# Recognition of a BetR domain by a nanobody

The starting design was a 116-residue nanobody (VHH) that had no dependable modelled position on its target, a BetR domain-containing protein from Micrococcales. All structures and binding outcomes here were computed, with no affinity measurements behind them.

Target sequence: MDKNRVTKQIARRVSSAIADRGFDVQSVAQAADITTPDLTDRLQGRVEFEVDVLVRVGGFMRFPVTRFMEVAA

Starting nanobody: QVQLVESGGGLVRTGGSLRLSCAASGSTLVLTSYKWYRQAPGLQREWIATITGGGRVDYASSVEGRFTGSRENEETVYLYLNNLEPEDTAVYYCEVTDLLTSESYWGQGTQVTVSS

In silico complex, binder last:
């Protein structure tokens, strides 16, 4: 499995959840205990999301973490 | 810079079908939701569909059941127009929103003409 493709898929799912649920990037970054630029790097698929960051983001948005990690059909 | 290009318009008879495409290119942005609008001559621009980042599609009541939106990937969405009527004649536009800046980008539009 191409790790770069999986990283971008996760980034897409996180960014879609943020947009669809009406959160802003700054609030999500605060909830994940990272800076806004750090979250941006991960949303752009340039840096892999760590599992602990995904857990914090999912918990904040009430979005199941397993949904971030699903392989696209 | 972000470029949006709509395509797939044309002349069709009443009852006909078309597939419109919206393709985004040249972007480092986080593009999430796409919206389809149309504007008939002399009328205000009308929202017709939203395709969310997660793939859910919301429709205006005027087109629900006849038009189908879909998302191929982050850069490409489609709008399938079925059972077209002369009142569907318009320029169709797509708009995409960048998550990071909340800015929207628009295409130049594609003409759909439905003849009786």
């Amino acid at each position: 499995m191409d790790k770069n493709r999986v990283t971008k898929q996760i980034a897409r799912r996180v960014s879609s959840a943020i947009a669809d649920r009406g959160f802003d990037v700054q609030s999500v970054a605060q909830a994940a205990d990272i800076t806004t630029p750090d979250l941006t790097d991960r949303l752009q698929g340039r840096v892999e999301f760590e599992v602990d960051v995904l857990v914090r983001v999912g918990g904040f948005m009430r979005f199941p973490v397993t949904r971030f990690m699903e392989v696209a059909a | 810079q972000v470029q949006l290009v709509e395509s797939g318009g044309g002349l069709v008879r009443t009852g006909g079908s078309l597939r419109l495409s919206c393709a985004a290119s040249g972007s480092t942005l986080v593009l999430t939701s796409y919206k389809w609008y149309r504007q008939a001559p002399g009328l205000q621009r009308e929202w017709i569909a939203t395709i969310t980042g997660g793939g859910r599609v919301d429709y205006a009541s005027s087109v629900e059941g006849r038009f189908t939106g879909s998302r191929e990937n982050e850069e490409t969405v489609y709008l399938y127009l079925n059972n077209l009527e002369p009142e569907d004649t318009a320029v169709y536009y797509c708009e995409v929103t960048d998550l990071l800046t909340s800015e929207s980008y628009w295409g130049q539009g594609t003409q759909v003409t439905v003849s009786s």

Residues are numbered sequentially along each chain, without an antibody numbering scheme. Each candidate carried replacements in the nanobody's binding loops (CDR1 to CDR3) and was compared with the incumbent, the best design up to that point.

## Candidate 1

The first entry combined V30H, G53N and L100Q, and the predicted verdict was an impaired binder. Each loop received a polar side chain, in two cases at the expense of a hydrophobic one. Neither design settled into a reliable pose, so contacts could not explain the difference. The starting design remained the incumbent.

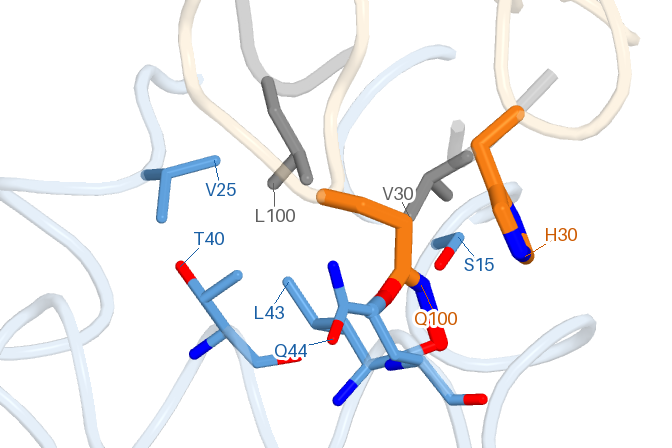
L100Q and V30H near the target's Ser15, Val25, Thr40, Leu43 and Gln44, with old side chains gray, new ones orange and target residues blue. Each close-up shows one of several predicted models, with close polar atoms joined by dashes; the discussion ignores those that don't recur across predictions.

## Candidate 2

In the G53L, L99Q variant, predicted recognition of the target was poorer. CDR2 exchanged a flexible glycine for a bulky leucine, while CDR3 exchanged a leucine for a polar amide. The placement stayed uncertain, and both replacements were dropped.

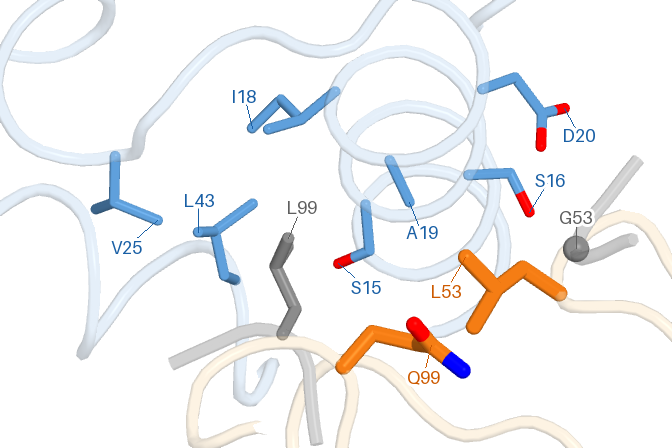
G53L and L99Q with the target's Ser15, Ile18, Ala19, Asp20 and Val25.

## Candidate 3

The upshot for T28N, G54A and L100F was weaker expected binding. An amide in CDR1, an added methyl in CDR2 and an aromatic ring in CDR3 produced no well-defined interface. The incumbent stood.

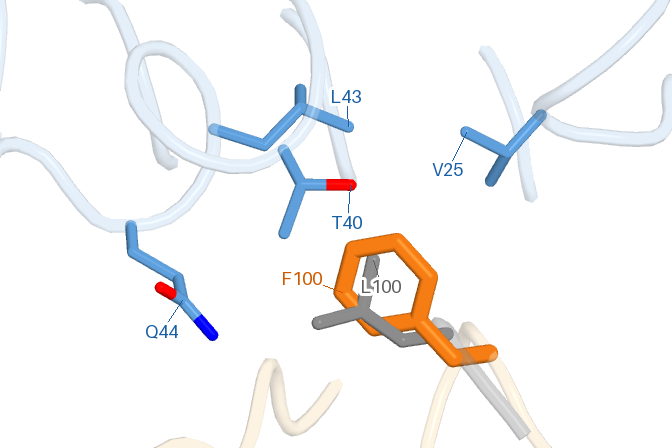
L100F beside the target's Val25, Thr40, Leu43 and Gln44.

## Candidate 4

For the V30S, L100E entry, the computed verdict was an impaired binder. Hydrophobic side chains in CDR1 and CDR3 gave way to a hydroxyl and a carboxylate, both costlier to bury. With no trustworthy pose the cause remained open, and neither was kept.

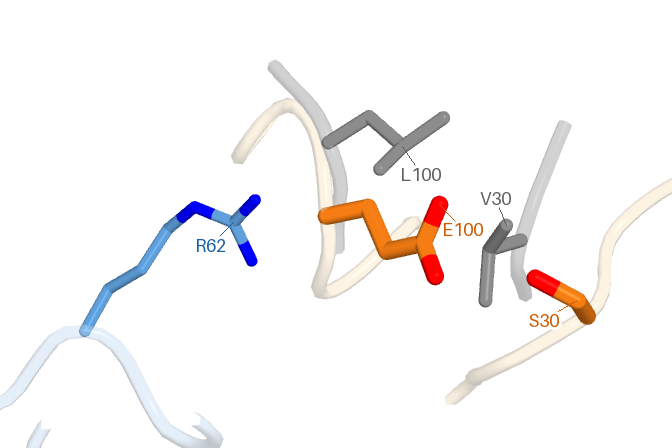
L100E and V30S with the target's Arg62, the old binder overlaid on the new pose.

## Candidate 5

With T28H and L100M, modelled recognition was poorer. Histidine put a ring into CDR1, and methionine kept the CDR3 position hydrophobic while making it more flexible. The nanobody again found no definite site, and the starting design was retained.

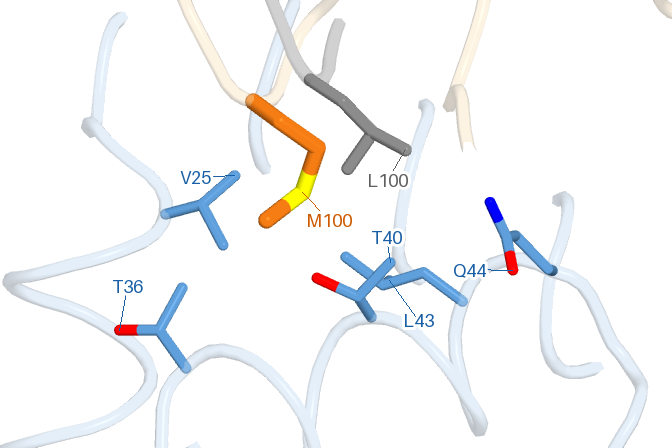
L100M near the target's Val25, Thr36, Thr40, Leu43 and Gln44.

## Candidate 6

The T52H, G54L variant was predicted to bind the target better. A defined pose emerged, with CDR2 against a target helix. The new Leu54 packed on the target's Ser16, Ala17, Asp20 and Phe63, and its backbone hydrogen-bonded to Asp20, which the nanobody's His52 only grazed.

Leucine plausibly supplied a nonpolar anchor that glycine could not, although the replacements were not tested separately. This candidate became the incumbent.

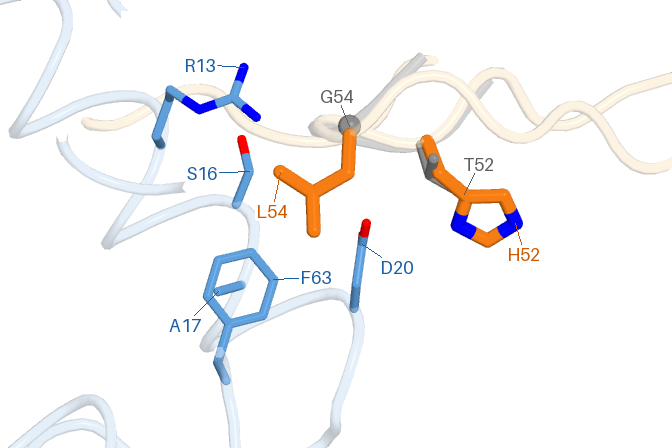
G54L and T52H against the target's Arg13, Ser16, Ala17, Asp20 and Phe63.

## Candidate 7

The entry pairing T32N with H52R received a predicted verdict of impaired binding. In the incumbent, Thr32 of CDR1 rested on the target's Ser15 and Ala19, and His52 of CDR2 brushed the target's Asp20. The variant had no reliable pose, leaving it unclear whether either replacement or their combination was responsible. Both were set aside.

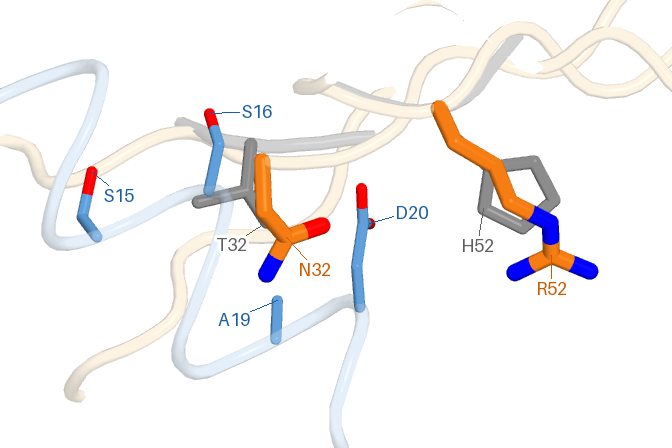
T32N and H52R with the target's Ser15, Ser16, Ala19 and Asp20.

## Candidate 8

In the L29G, H52R, S102N variant, predicted recognition was better. Arg52 packed on the target's Asp20, which histidine had scarcely reached, and its length and positive charge suited that acidic neighbor. In CDR1, Gly29 lightly touched the target's Gln44, where leucine had made no lasting contact. CDR3 position 102 stayed uninvolved.

The framework's Glu74 also gained a salt bridge to the target's Arg12, and a close like-charge approach between the framework's Arg71 and Arg12 disappeared. All three replacements were carried forward. H52R had also appeared in candidate 7, so its companions evidently mattered.

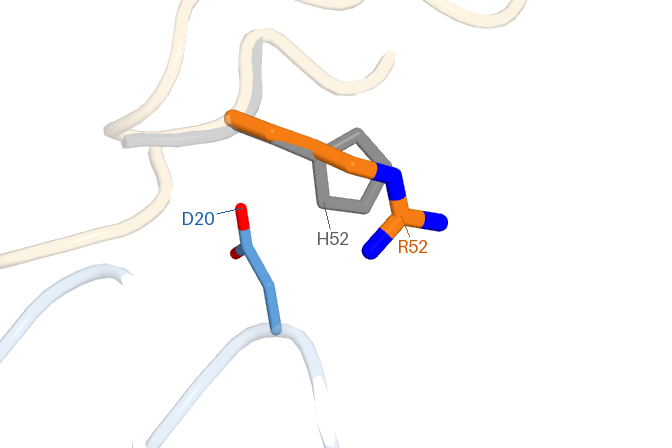
H52R beside the target's Asp20.

## Candidate 9

T32I, R52S and L100I together were expected to weaken binding. Ile32 kept the target's Ser15 and Ala19 but lost Ser16. The short, neutral Ser52 no longer reached the target's Asp20, and Ile100 held the target's Thr40 but not Gln44. The nanobody's Leu54 also left the target's Ala17. This general thinning of contacts probably explained the result, and the incumbent stood.

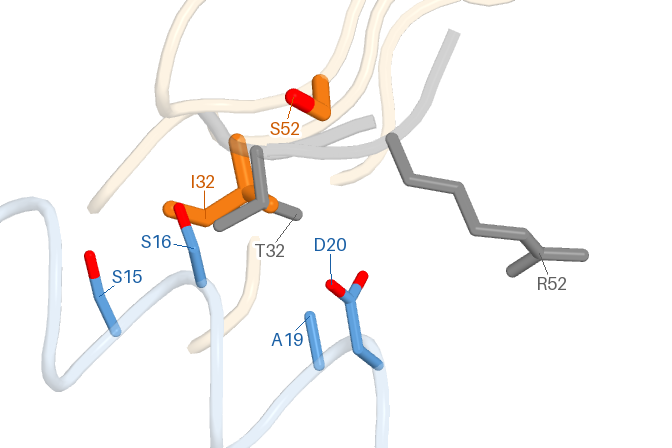
T32I and R52S near the target's Ser15, Ser16, Ala19 and Asp20.

## Candidate 10

For the T32Y, L100R entry, the computed verdict was a severely impaired binder. The incumbent's Thr32 had fitted against the target's Ser15, Ser16 and Ala19, and its Leu100 against the target's Thr40 and Gln44. The variant lost any defined pose. Tyrosine may have been too large to lie against the helix, though the new charge in CDR3 could also have contributed. Both were discarded.

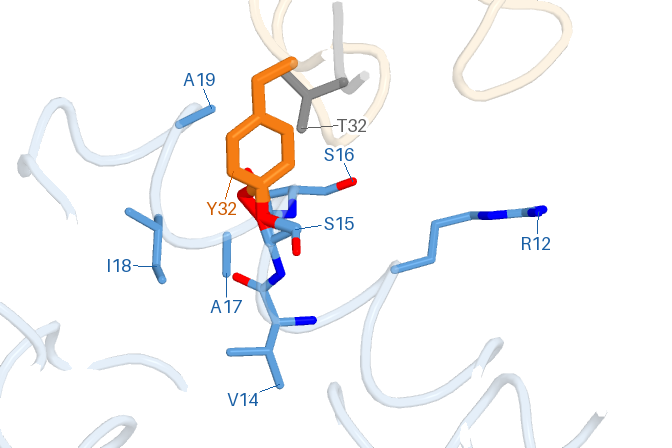
T32Y against the target's Arg12 and its stretch from Val14 to Ala19.

## Candidate 11

With V30T and L99Y, modelled recognition was far poorer. Val30 of CDR1 had packed on the target's Leu43, and Leu99 of CDR3 on the target's Ser15, Ile18, Ala19 and Val25. Both replacements brought hydroxyls to this largely nonpolar surface, and tyrosine added bulk. Either could have accounted for the loss of a dependable pose, and neither was kept.

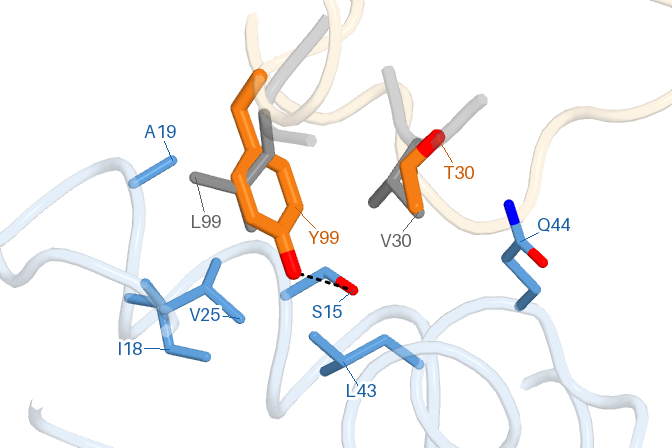
L99Y and V30T with the target's Ser15, Ile18, Ala19, Val25, Leu43 and Gln44.

## Candidate 12

The upshot for L54I and L99F was much weaker predicted binding. Leu54 had rested on the target's Ser16, Ala17 and Phe63, while Leu99 occupied the patch around the target's Ile18. Both positions stayed hydrophobic, yet the pose became uncertain. Shape therefore seemed to matter at one or both, since isoleucine branches nearer the backbone and phenylalanine is broad and flat. The incumbent was unchanged.

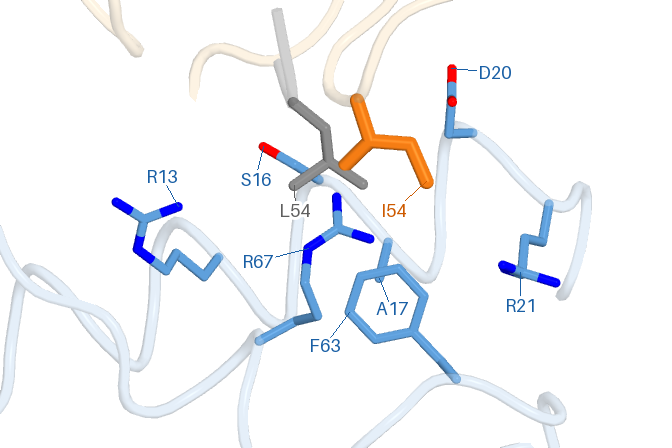
L54I near the target's Arg13, Ser16, Ala17, Asp20 and Phe63.

## Candidate 13

The T28Y, S33M, T97R entry drew a predicted verdict of improved binding. In CDR1, Met33 skimmed the target's Ala19 and Asp20, where serine had skimmed only Asp20. In CDR3, Arg97 just reached Ala19, whereas threonine had made no persistent contact.

Against this, Tyr28 merely brushed the target's Gln44, without threonine's backbone hydrogen bond. The nanobody's Glu74 and Leu100 also stopped packing on the target's Arg12 and Thr40, respectively. The contacts did not readily explain the gain, but all three replacements entered the incumbent.

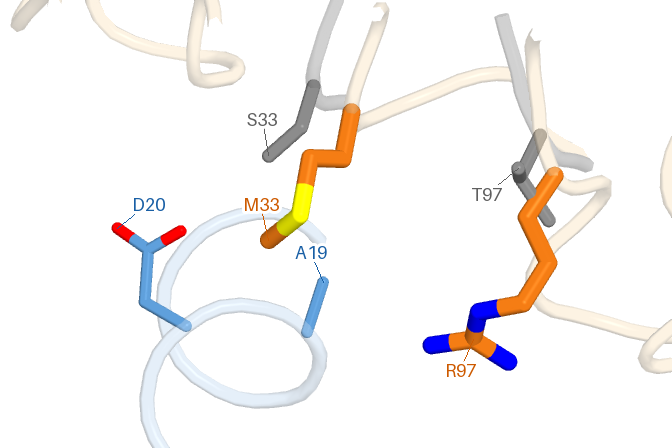
S33M and T97R beside the target's Ala19 and Asp20.

## Candidate 14

In the T32N, Y34M variant, computed recognition was better. Thr32 had simply packed on the target's Ser15 and Ala19. Asn32 hydrogen-bonded to both Ser15 and Ser16 and packed on Ser16 and Ala19, its small amide well matched to a pair of serines. Neighboring position 34 made no steady contact before or after.

The nanobody's Met33 now packed on the target's Ala19 and Asp20, and its Glu74 returned to the target's Arg12. Packing was lost from the nanobody's Arg52, Leu99 and Leu100 onto the target's Asp20, Val25 and Gln44, respectively, although Arg52 held a salt bridge to Asp20.

Both replacements were adopted. The hydrogen bonds offered a likely explanation, but candidate 7 suggested that any benefit of asparagine depended on the surrounding residues.

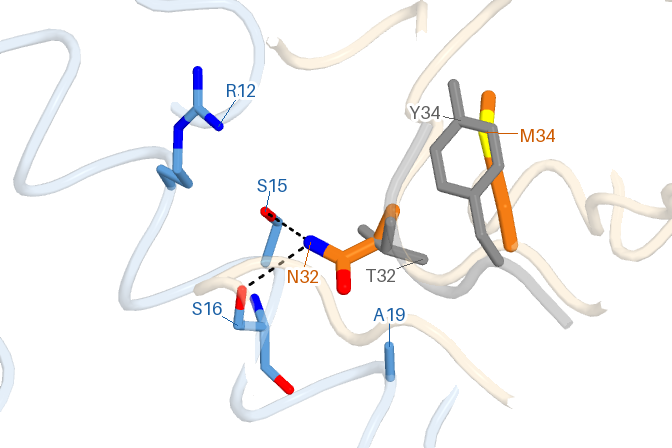
T32N and Y34M with the target's Arg12, Ser15, Ser16 and Ala19.

## Candidate 15

The N32H, R52Y, L99N variant was expected to bind far worse. It replaced the amide bonded to the target's serines, the charge paired with its Asp20, and the leucine packed on its Ser15, Ile18 and Ala19. That leucine had also shared a backbone-to-backbone hydrogen bond with the target's Val25. No credible pose remained, and with a change in every loop, blame could not be apportioned. The incumbent stood.

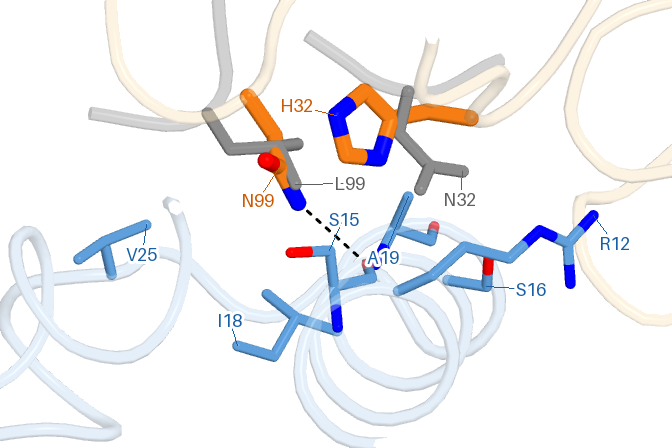
L99N and N32H near the target's Ser15, Ser16, Ile18, Ala19 and Val25.

## Candidate 16

For the L54M, L100S entry, the modelled verdict was an improved binder. Met54 packed on the target's Arg12, Arg13 and Ser16, as the incumbent's leucine had. Leu100 had packed on the target's Val25 and made a backbone hydrogen bond to Gln26, whereas Ser100 only grazed Val25, Thr36 and Thr40.

Meanwhile, the nanobody's Arg97 gained a hydrogen bond to the backbone of the target's Phe23, in a loop. The smaller serine may have let CDR3 settle differently, but its effect was not isolated. Both replacements were carried forward.

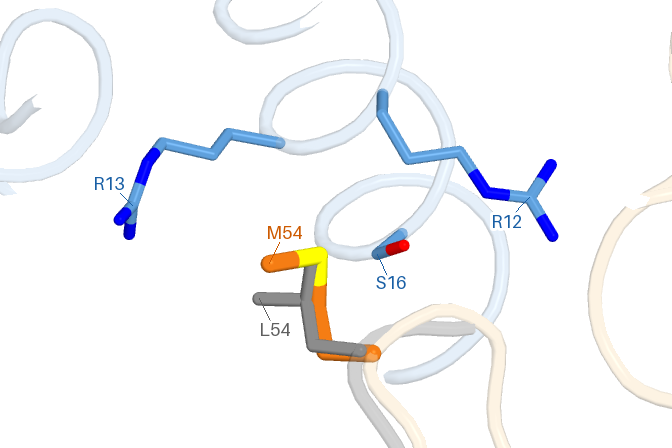
L54M against the target's Arg12, Arg13 and Ser16.

## Candidate 17

With V30I, R97G and L99I, predicted recognition was far poorer. Glycine removed the side chain that had bonded to the target's Phe23 backbone. The isoleucines reshaped Val30, which had met the target's Leu43, and Leu99, which had lain on the patch around the target's Ile18. Any of these could have unsettled the pose, which was no longer reliable, and none was retained.

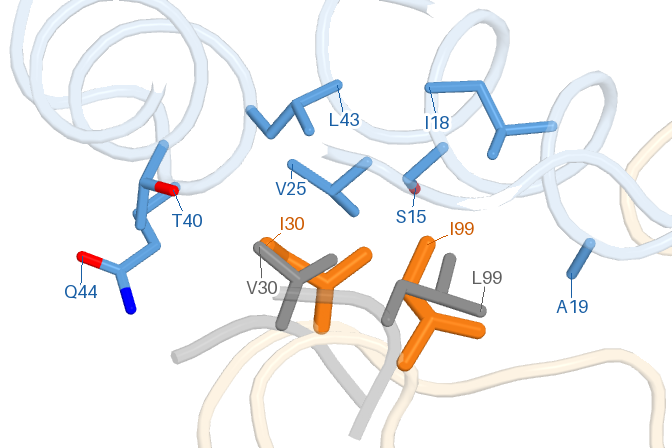
L99I and V30I with the target's Ser15, Ile18, Ala19, Val25 and Leu43.

## Candidate 18

The upshot for V30R and R52H was much weaker expected binding. A long, charged side chain replaced the valine resting on the target's Leu43, while the shorter, mostly neutral histidine replaced the arginine salt-bridged to the target's Asp20. Both changes plausibly mismatched their partners, and the placement became uncertain. The incumbent was kept.

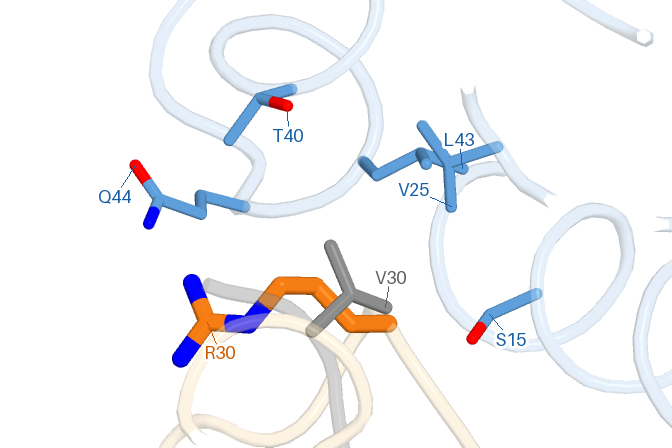
V30R near the target's Ser15, Val25, Thr40, Leu43 and Gln44.

## The resulting design

Candidate 16 was the best overall, with a confidently modelled interface and far better predicted binding than the start. It carried T28Y, L29G, T32N, S33M, Y34M, T52R, G54M, T97R, L100S and S102N.

Final nanobody: QVQLVESGGGLVRTGGSLRLSCAASGSYGVLNMMKWYRQAPGLQREWIATIRGMGRVDYASSVEGRFTGSRENEETVYLYLNNLEPEDTAVYYCEVRDLSTNESYWGQGTQVTVSS

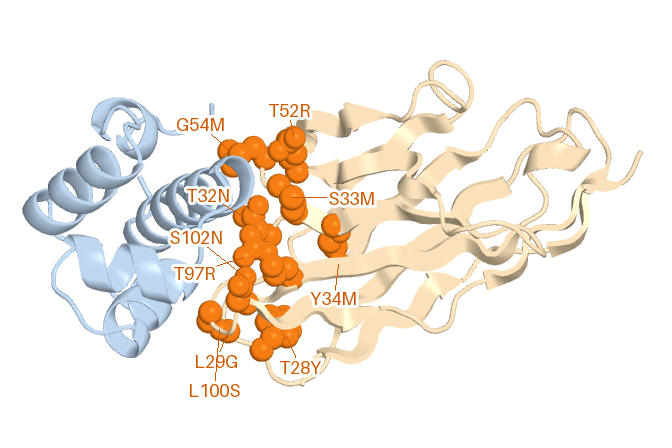
The whole final complex, with the target pale blue, the binder pale orange and side chains that differ from the start as orange spheres.

## What the target asked of a binder

The predictions favored a binder that covered the target's helix from Arg12 to Asp20. Along it, the nanobody offered a small amide at position 32 for the two serines, arginine at 52 for Asp20, and flexible nonpolar side chains at 33 and 54. Its backbone at Leu31 and Gly53 hydrogen-bonded to the target's Arg12, although the framework's Arg71 again lay close to that like charge.

Beside the helix, the models favored compact aliphatic residues: Leu99 on the target's Ile18 patch and Val30 on its Leu43. The nanobody's Arg97 and Asn102 met the target's loop at Phe23 and Asp24, and the Gly29 backbone bonded to the target's Gln44. Position 100 needed no large side chain in this setting.

The predictions argued against rings at position 32, giving up Arg52 or Arg97, and altering Val30 or Leu99, even conservatively. Because replacements always came in groups, these preferences remained inferences, and the same replacement could fare differently in different company.